Designing a minibinder for the ADAMTS5 disintegrin domain

The target is the disintegrin domain of mouse ADAMTS5 (a disintegrin and metalloproteinase with thrombospondin motifs 5).

Target sequence: ELPGQTYDATQQCNLTFGPEYSVCPGMDVCARLWCAVVRQGQMVCLTKKLPAVEGTPCGKGRVCLQGKCVDKTKKKYYSTSS

Starting binder: NLPLEIIIILNDKKGNKIPIPIEFSFPNEYNPDEGADFAIKLIKTLLKEKGMSLSQIKKKLKDPKFQKKIEKEYKKFLKKVKQ

A model of the two together, with the target as the first chain:
């Protein structure tokens, strides 16, 4: 089971930055996880320059694999160990 | 320490949302809210006090010399907040 199956991008933002942080709209979370907060009436997005974890949902029937949002049925035997 | 990048979403005169990325390295001991607050203050200063356009700000923020200046200013900001 991939870690992104356990918690989604919003939960990853909560753990990384805090409970007031959500996923920043319009960003490719599989490339880099951006987390949004509103301060002083201004939306600010933050990242630690890391992608959302492997298996993070990124669309209907799609999950993040190796930085790309892919259909989870196409490369299900793709190796993650080295 | 992992690097932190911040984007502030601004509106241009037509109402389009313009992302302004700001990159600097953060030490582990500081709160991300402080990074967000500094970014807001920096952009307001550049817009208001320096009279820069959004295009000028985006170009300036990519300049490595200015990035180093921002990192020094951020460290000063953090010392004031902790006092």
């Amino acid at each position: 089971e991939l870690p992104g199956q356990t918690y989604d991008a919003t939960q990853q933002c909560n753990l990384t930055f805090g409970p007031e942080y959500s996923v920043c709209p319009g960003m490719d979370v599989c490339a880099r996880l951006w987390c949004a907060v509103v301060r002083q009436g201004q939306m600010v997005c933050l990242t630690k320059k890391l992608p959302a974890v492997e298996g993070t949902p990124c669309g209907k029937g799609r999950v993040c694999l190796q930085g790309k949002c892919v259909d989870k049925t196409k490369k299900k035997y793709y190796s993650t160990s080295s | 320490n992992l690097p932190l990048e911040i984007i502030i979403i601004l509106n241009d005169k037509k109402g389009n949302k313009i992302p302004i990325p700001i990159e600097f390295s953060f030490p582990n001991e500081y709160n991300p809210d402080e990074g967000a607050d500094f970014a807001i203050k920096l952009i307001k200063t550049l817009l208001k006090e320096k009279g820069m356009s959004l295009s000028q700000i985006k170009k300036k923020l990519k300049d490595p010399k200015f990035q180093k200046k921002i990192e020094k200013e951020y460290k000063k900001f953090l010392k004031k907040v902790k006092q």

All structures and binding outcomes here come from computation rather than measurement.

What does I to Y at binder position 8 do to binding?

Result: It strengthens predicted binding. Isoleucine rests against target Q42, and tyrosine keeps that contact while adding a hydrogen bond, which may explain the gain. This candidate becomes the parent, the best design so far, on which further substitutions are made and judged.

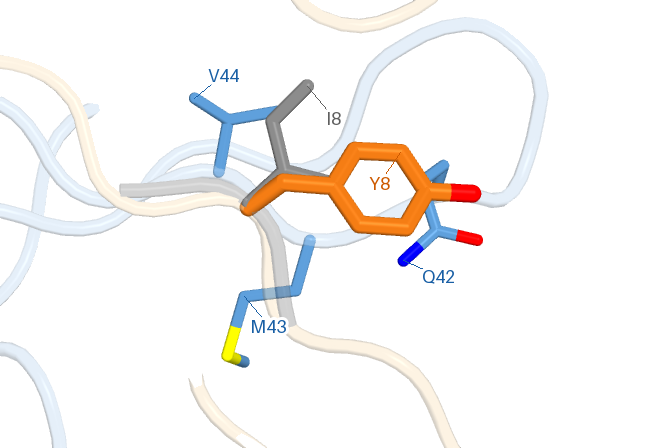
I to Y at position 8, with the old side chain gray, the new one orange, and target Q42, M43 and V44 blue. These views use one predicted model apiece and draw its polar contacts as dashes; the discussion ignores those that don't recur across predictions.

Is a candidate with L to E at position 4, E to Y at 5, P to T at 32 and I to D at 40 predicted to improve on the parent?

Result: No, it is a large step backward. In the parent, binder L4 and P32 contact target F17, E5 pairs with target R32 and K49, and I40 reaches target V44. The candidate cannot be placed reliably, so its contacts are unknown, but making nonpolar contact residues polar or charged is a plausible cause.

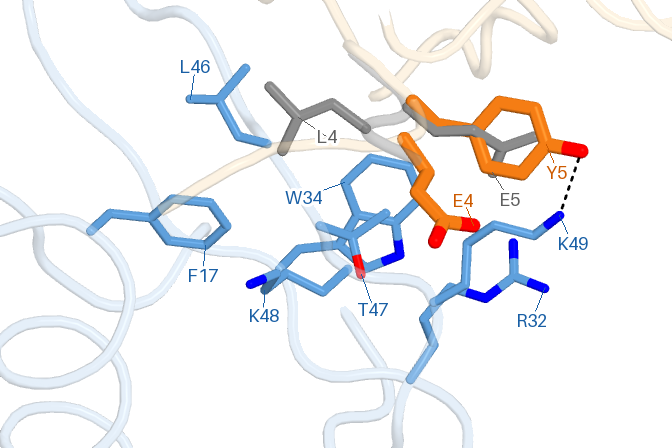
L to E at position 4 and E to Y at 5, with target F17, R32, W34 and K49.

Will P to S at position 3, Y to V at 8, P to A at 27 and A to V at 36 let the binder engage the target more strongly?

Result: Yes, slightly more strongly in the prediction, and all four carry forward. Binder S3 hydrogen-bonds to target K49, where proline only packed. Binder V36 extends alanine's contact with target V44 to V37 and R39. Binder V8 gives up the hydrogen bond to target Q42, and position 27 has no lasting contact.

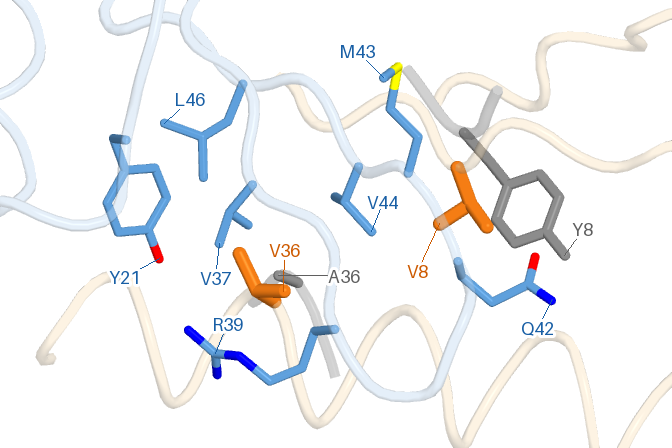
A to V at position 36 and Y to V at 8, with target V37, R39, Q42 and V44.

Does L to K at position 2 leave the target bound more firmly?

Result: No, about as firmly in the model, so the parent stays. This loop leucine only grazes target K48 and lysine finds no stable partner, so there seems little to lose.

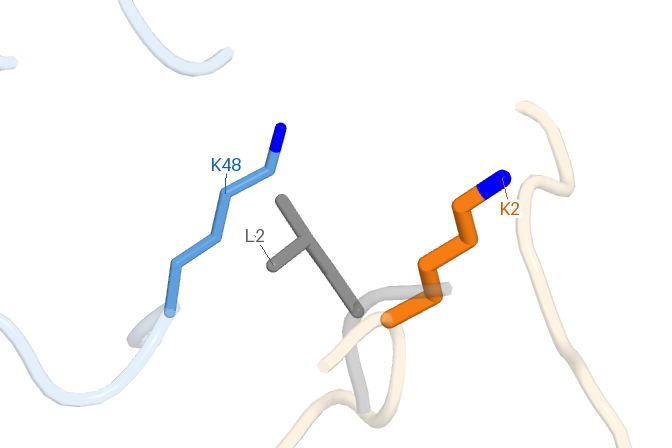
L to K at position 2, with target K48.

Could E to L at position 73 weaken the interaction?

Result: Unlikely; it is predicted to strengthen it slightly, and is kept. Neither residue, in the binder's third helix, holds a contact with the target, so the interface does not explain the gain.

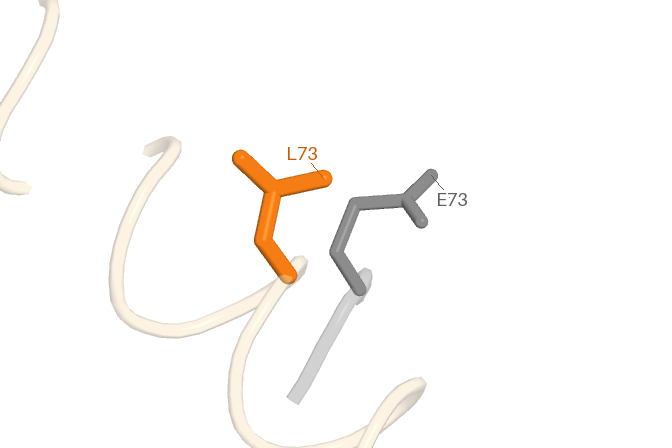
E to L at position 73, with no target residue close enough to draw.

If you tried L to N at position 10, what outcome would you anticipate?

Result: Essentially no change in predicted binding, and the parent stands. Both side chains merely brush target Q42 from the binder's first strand, which may be why a polar replacement is tolerated.

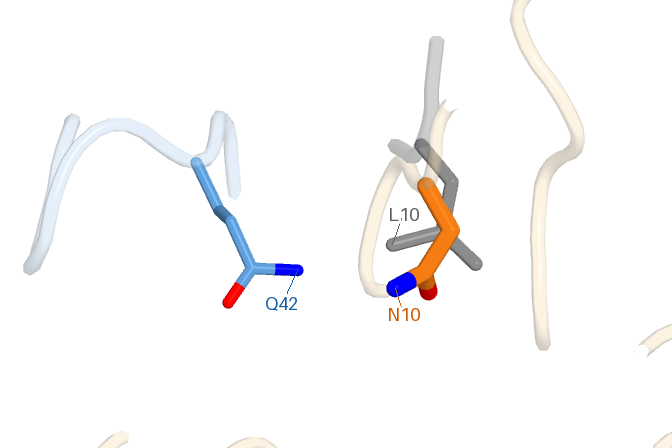
L to N at position 10, with target Q42.

What does I to E at position 6 do to binding?

Result: It greatly weakens predicted binding and is dropped. The first-strand isoleucine lightly touches target V44, C45 and L46, whereas glutamate presses on L46. A charge probably sheds water there without gaining a partner. Salt bridges from binder E23 to target K49 and binder D33 to target R39 also disappear.

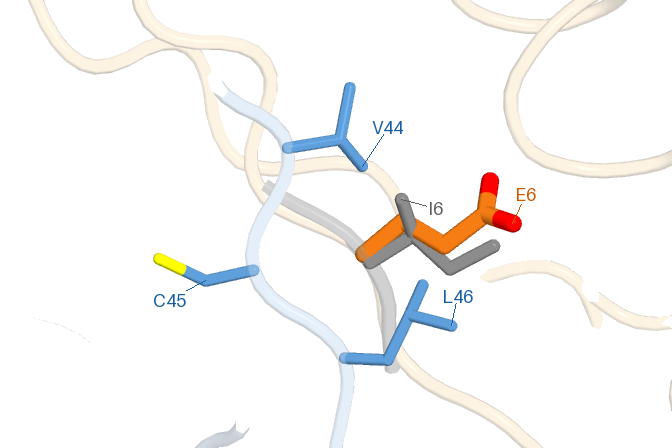
I to E at position 6, with target V44, C45 and L46.

Is S to P at position 3 with I to L at 6 predicted to be an improvement?

Result: No, it is roughly equal, and neither is kept. Proline forfeits serine's hydrogen bond to target K49, while leucine sits more fully against target V44 and L46. A loss and a gain may be cancelling.

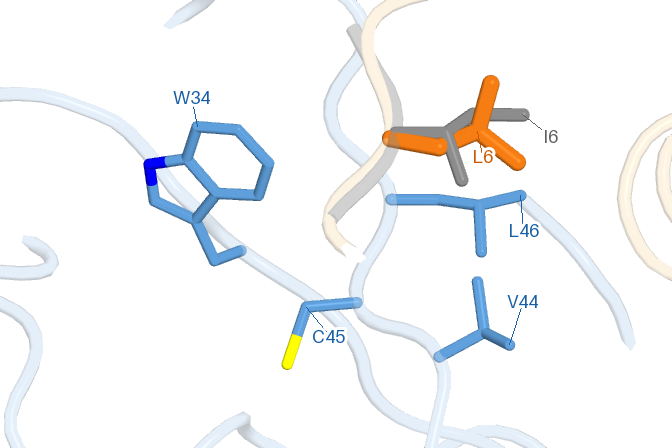
I to L at position 6, with target W34, V44, C45 and L46.

Will E to W at position 5, P to W at 32, D to E at 33 and I to S at 40 make the binder engage more strongly?

Result: No, less strongly by prediction, so the parent remains. Both tryptophans touch more of the target, but position 5 loses its salt bridge to target R32. Binder S40 hydrogen-bonds to target Q40 while surrendering isoleucine's packing against Q42 and V44. Binder E33 keeps aspartate's partners but approaches the like charge of target E20. No single cause can be separated out.

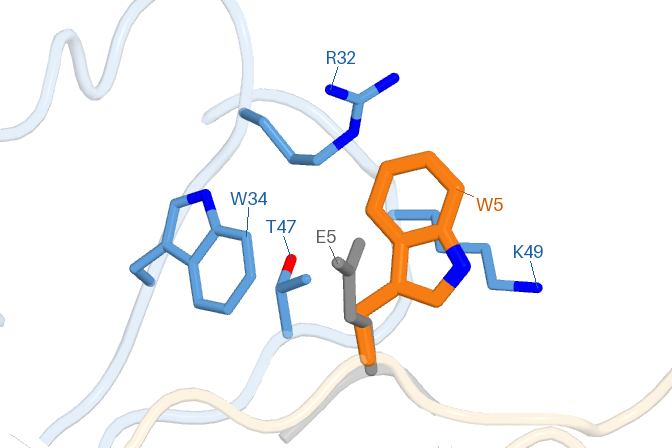
E to W at position 5, with target R32, W34, T47 and K49.

Does I to L at position 6 with E to A at 23 leave the target held more firmly?

Result: No, less firmly in the model, and both are discarded. Leucine again meets target V44 and L46, but alanine removes the second strand's salt bridge to target K49. That loss is a plausible cause, although the bridge also vanishes in earlier candidates that fare no worse than their parents.

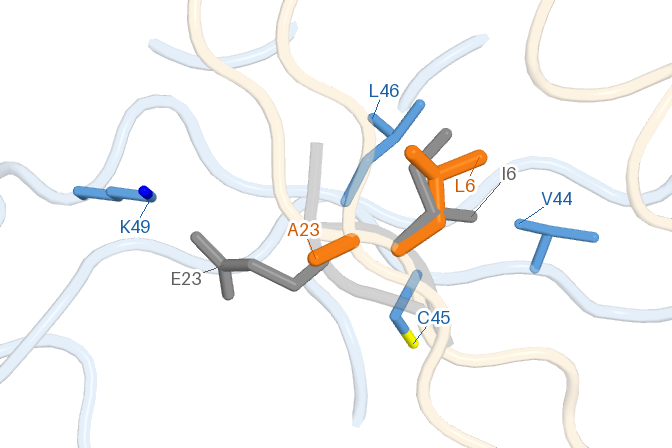
I to L at position 6 and E to A at 23, with target V44, L46 and K49.

Could S to W at position 3, I to Y at 6, I to W at 9 and D to Y at 33 weaken the interaction?

Result: Yes, it is predicted to weaken, and the parent stays. Binder W3 loses the hydrogen bond to target K49, and binder Y33 trades a salt bridge with target R39 for a hydrogen bond to E20. Binder Y6 lies against target V44 and L46, and binder W9 retains the backbone bond to target M43. The aromatic packing apparently fails to repay what is lost.

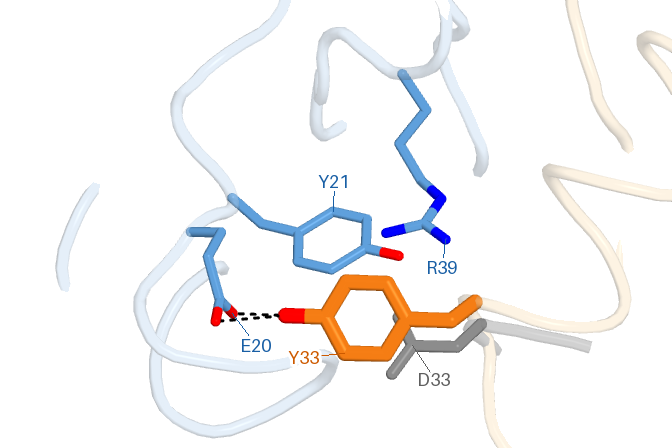
D to Y at position 33, with target E20, Y21 and R39.

What would you anticipate from S to P at position 3 alone?

Result: A decline in predicted binding, so serine stays. Proline has no hydroxyl to bond with target K49 and only skims T47 and K48. Since the same substitution is neutral alongside binder L6, that leucine may have compensated for it.

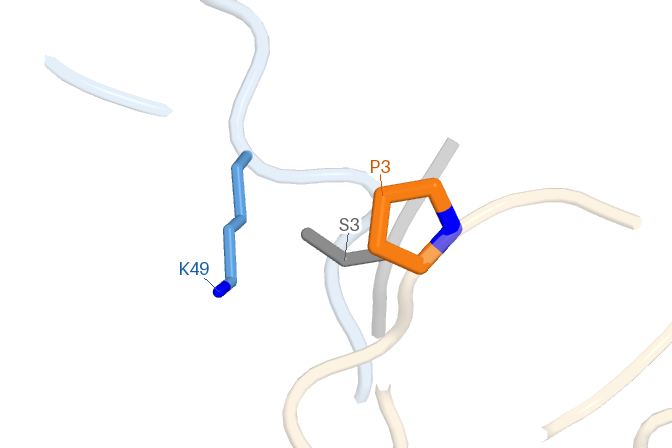
S to P at position 3, with target K49.

What does L to M at position 10 do to binding?

Result: It slightly strengthens predicted binding, giving a new parent. Methionine settles against target Q42, which leucine hardly reaches, perhaps because its side chain is longer and more flexible. The gain comes despite binder E5 losing its salt bridge to target R32.

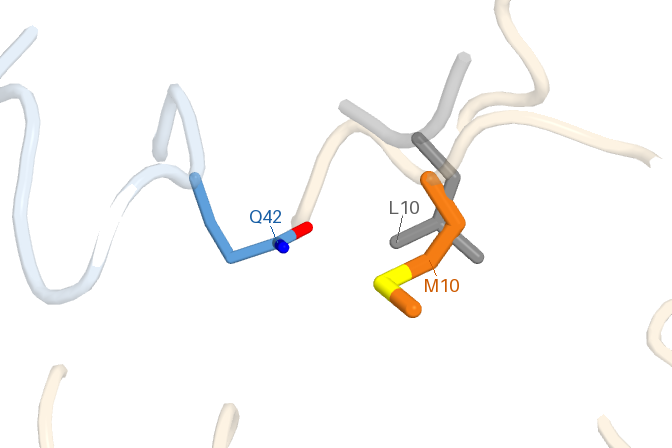
L to M at position 10, with target Q42.

Is a candidate with E to D at position 5, I to L at 6, I to F at 7 and V to Q at 36 predicted to beat the parent?

Result: No, it is a large step backward. Binder D5 gains salt bridges to target R32 and K49, L6 lies against target V44 and L46, and F7 adds target M27 to its contact with W34. Binder Q36 gains hydrogen bonds but leaves target V37 and brings a polar amide beside V44 and L46. That mismatch may be costly, though it is not tested alone.

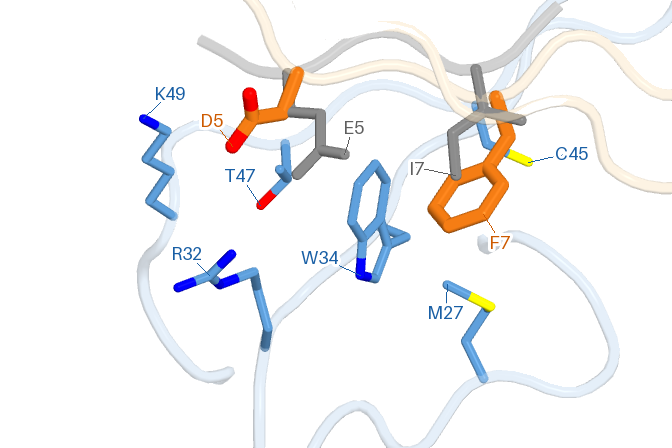
E to D at position 5 and I to F at 7, with target M27, R32, W34 and K49.

Will D to Q at position 33 let the binder engage more strongly?

Result: No, about as strongly in the prediction, and aspartate stays. Glutamine still leans on target R39 but loses the salt bridge to it and the hydrogen bond to Y21. It also removes a negative charge near target E20, which may balance those losses.

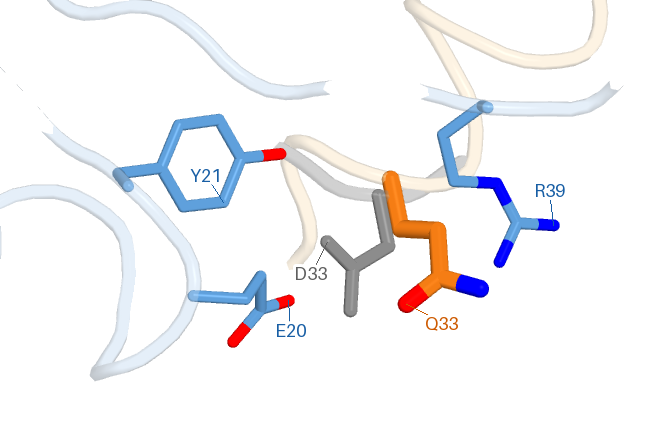
D to Q at position 33, with target E20, Y21 and R39.

Does I to V at position 18 with G to M at 35 leave the target bound more firmly?

Result: Yes, slightly more firmly as modelled, and both carry forward. Neither position contacts the target consistently, before or after. Replacing glycine may steady the binder's first helix, where D37 gains a hydrogen bond to target Q40, but either substitution could be responsible.

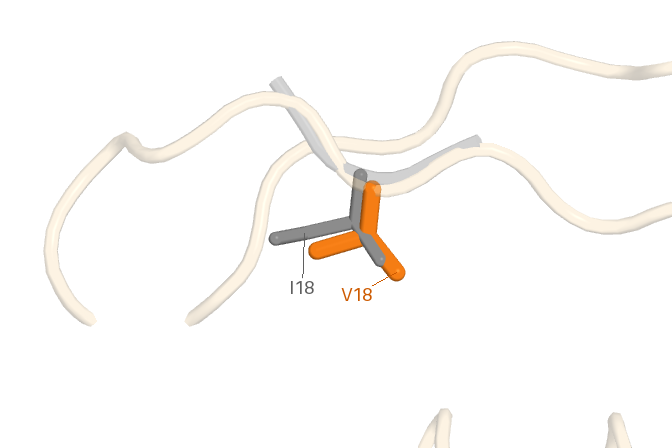
I to V at position 18, with no target residue near enough to show.

Could K to F at position 41, K to E at 69, I to L at 70 and F to W at 77 weaken the interaction?

Result: Unlikely; they are expected to strengthen it slightly, and this candidate becomes the parent. These positions in the first and third helices make no lasting target contact in either version, so direct contacts offer no explanation.

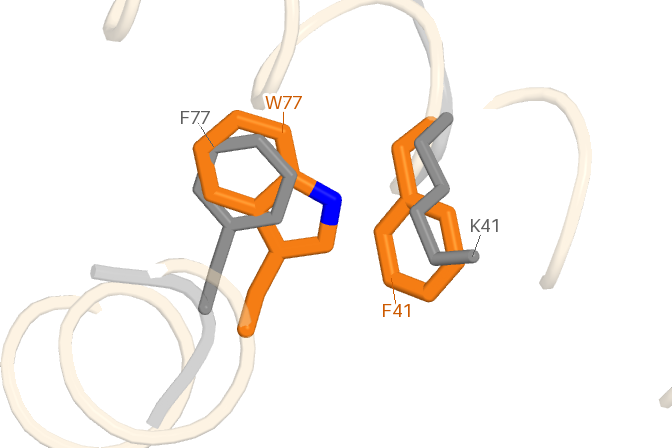
K to F at position 41 and F to W at 77, with no target residue in drawing range.

If you tried P to W at position 32 and V to W at 36, what would you expect?

Result: A large decline in predicted binding, so neither is kept. Binder W32 still meets target F17 and adds T16 and K48, while binder W36 adds target Y21 and C45. However, binder I6 loses target L46 and binder I40 loses target V44, suggesting that the bulky rings crowd out existing packing.

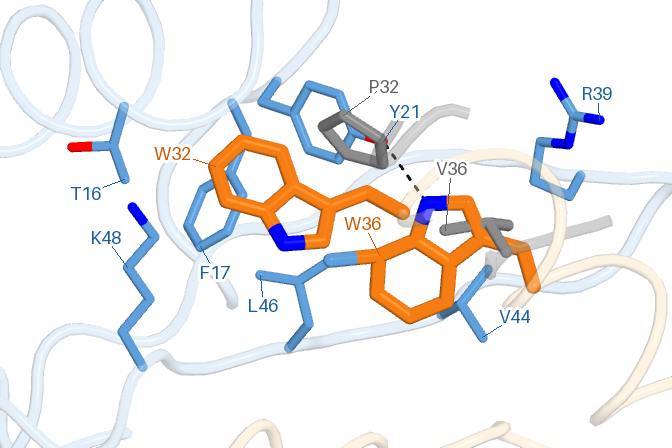
P to W at position 32 and V to W at 36, with target F17, Y21, V44 and L46.

What does S to E at position 3 with M to Q at 10 do to binding?

Result: Nothing notable; predicted binding holds steady and the parent stays. Both old residues touch the target only lightly in this parent. Binder E3 forms a salt bridge with target K49 and binder Q10 hydrogen-bonds to target Q42. Lost contacts from binder D37 to target Q40 and binder I40 to target Q42 may offset these.

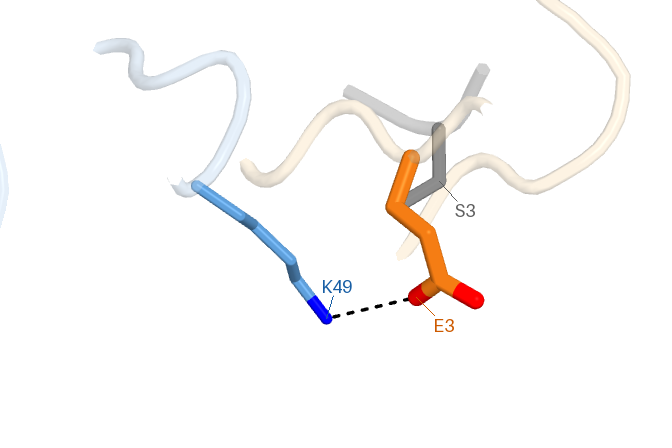
S to E at position 3, with target K49.

The best design carries S3, V8, M10, V18, A27, M35, V36, F41, E69, L70, L73 and W77. It is predicted to bind far better than the start, with a confidently modelled interface.

Final binder: NLSLEIIVIMNDKKGNKVPIPIEFSFANEYNPDEMVDFAIFLIKTLLKEKGMSLSQIKKKLKDPKFQKELEKLYKKWLKKVKQ

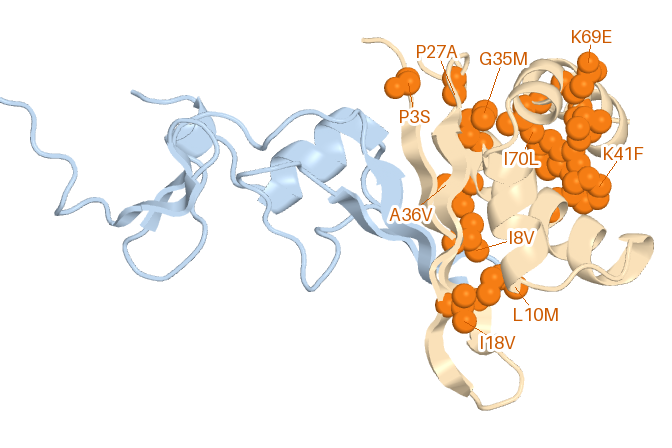
The final complex, with the target pale blue, the binder pale orange and side chains that differ from the start as orange spheres.

The predictions favor a binder strand whose positions 5, 7 and 9 pair through the backbone with target T47, C45 and M43. Its nonpolar L4, I6, I7, V8 and I9 cover target F17, L46, W34, V44 and M43, respectively. From the first helix, modest nonpolar side chains complete the packing: binder P32 on target F17, and binder V36 and I40 around target V44.

Polar partners suit the surrounding residues, with acidic binder E23 and D37 facing target K49 and R39. Binder position 3 favors serine over proline, position 10 slightly favors methionine over leucine, and position 33 accepts aspartate or glutamine. The predictions argue against glutamate at position 6, paired tryptophans at 32 and 36, and combinations that make 36 or 40 polar, even when these add contacts.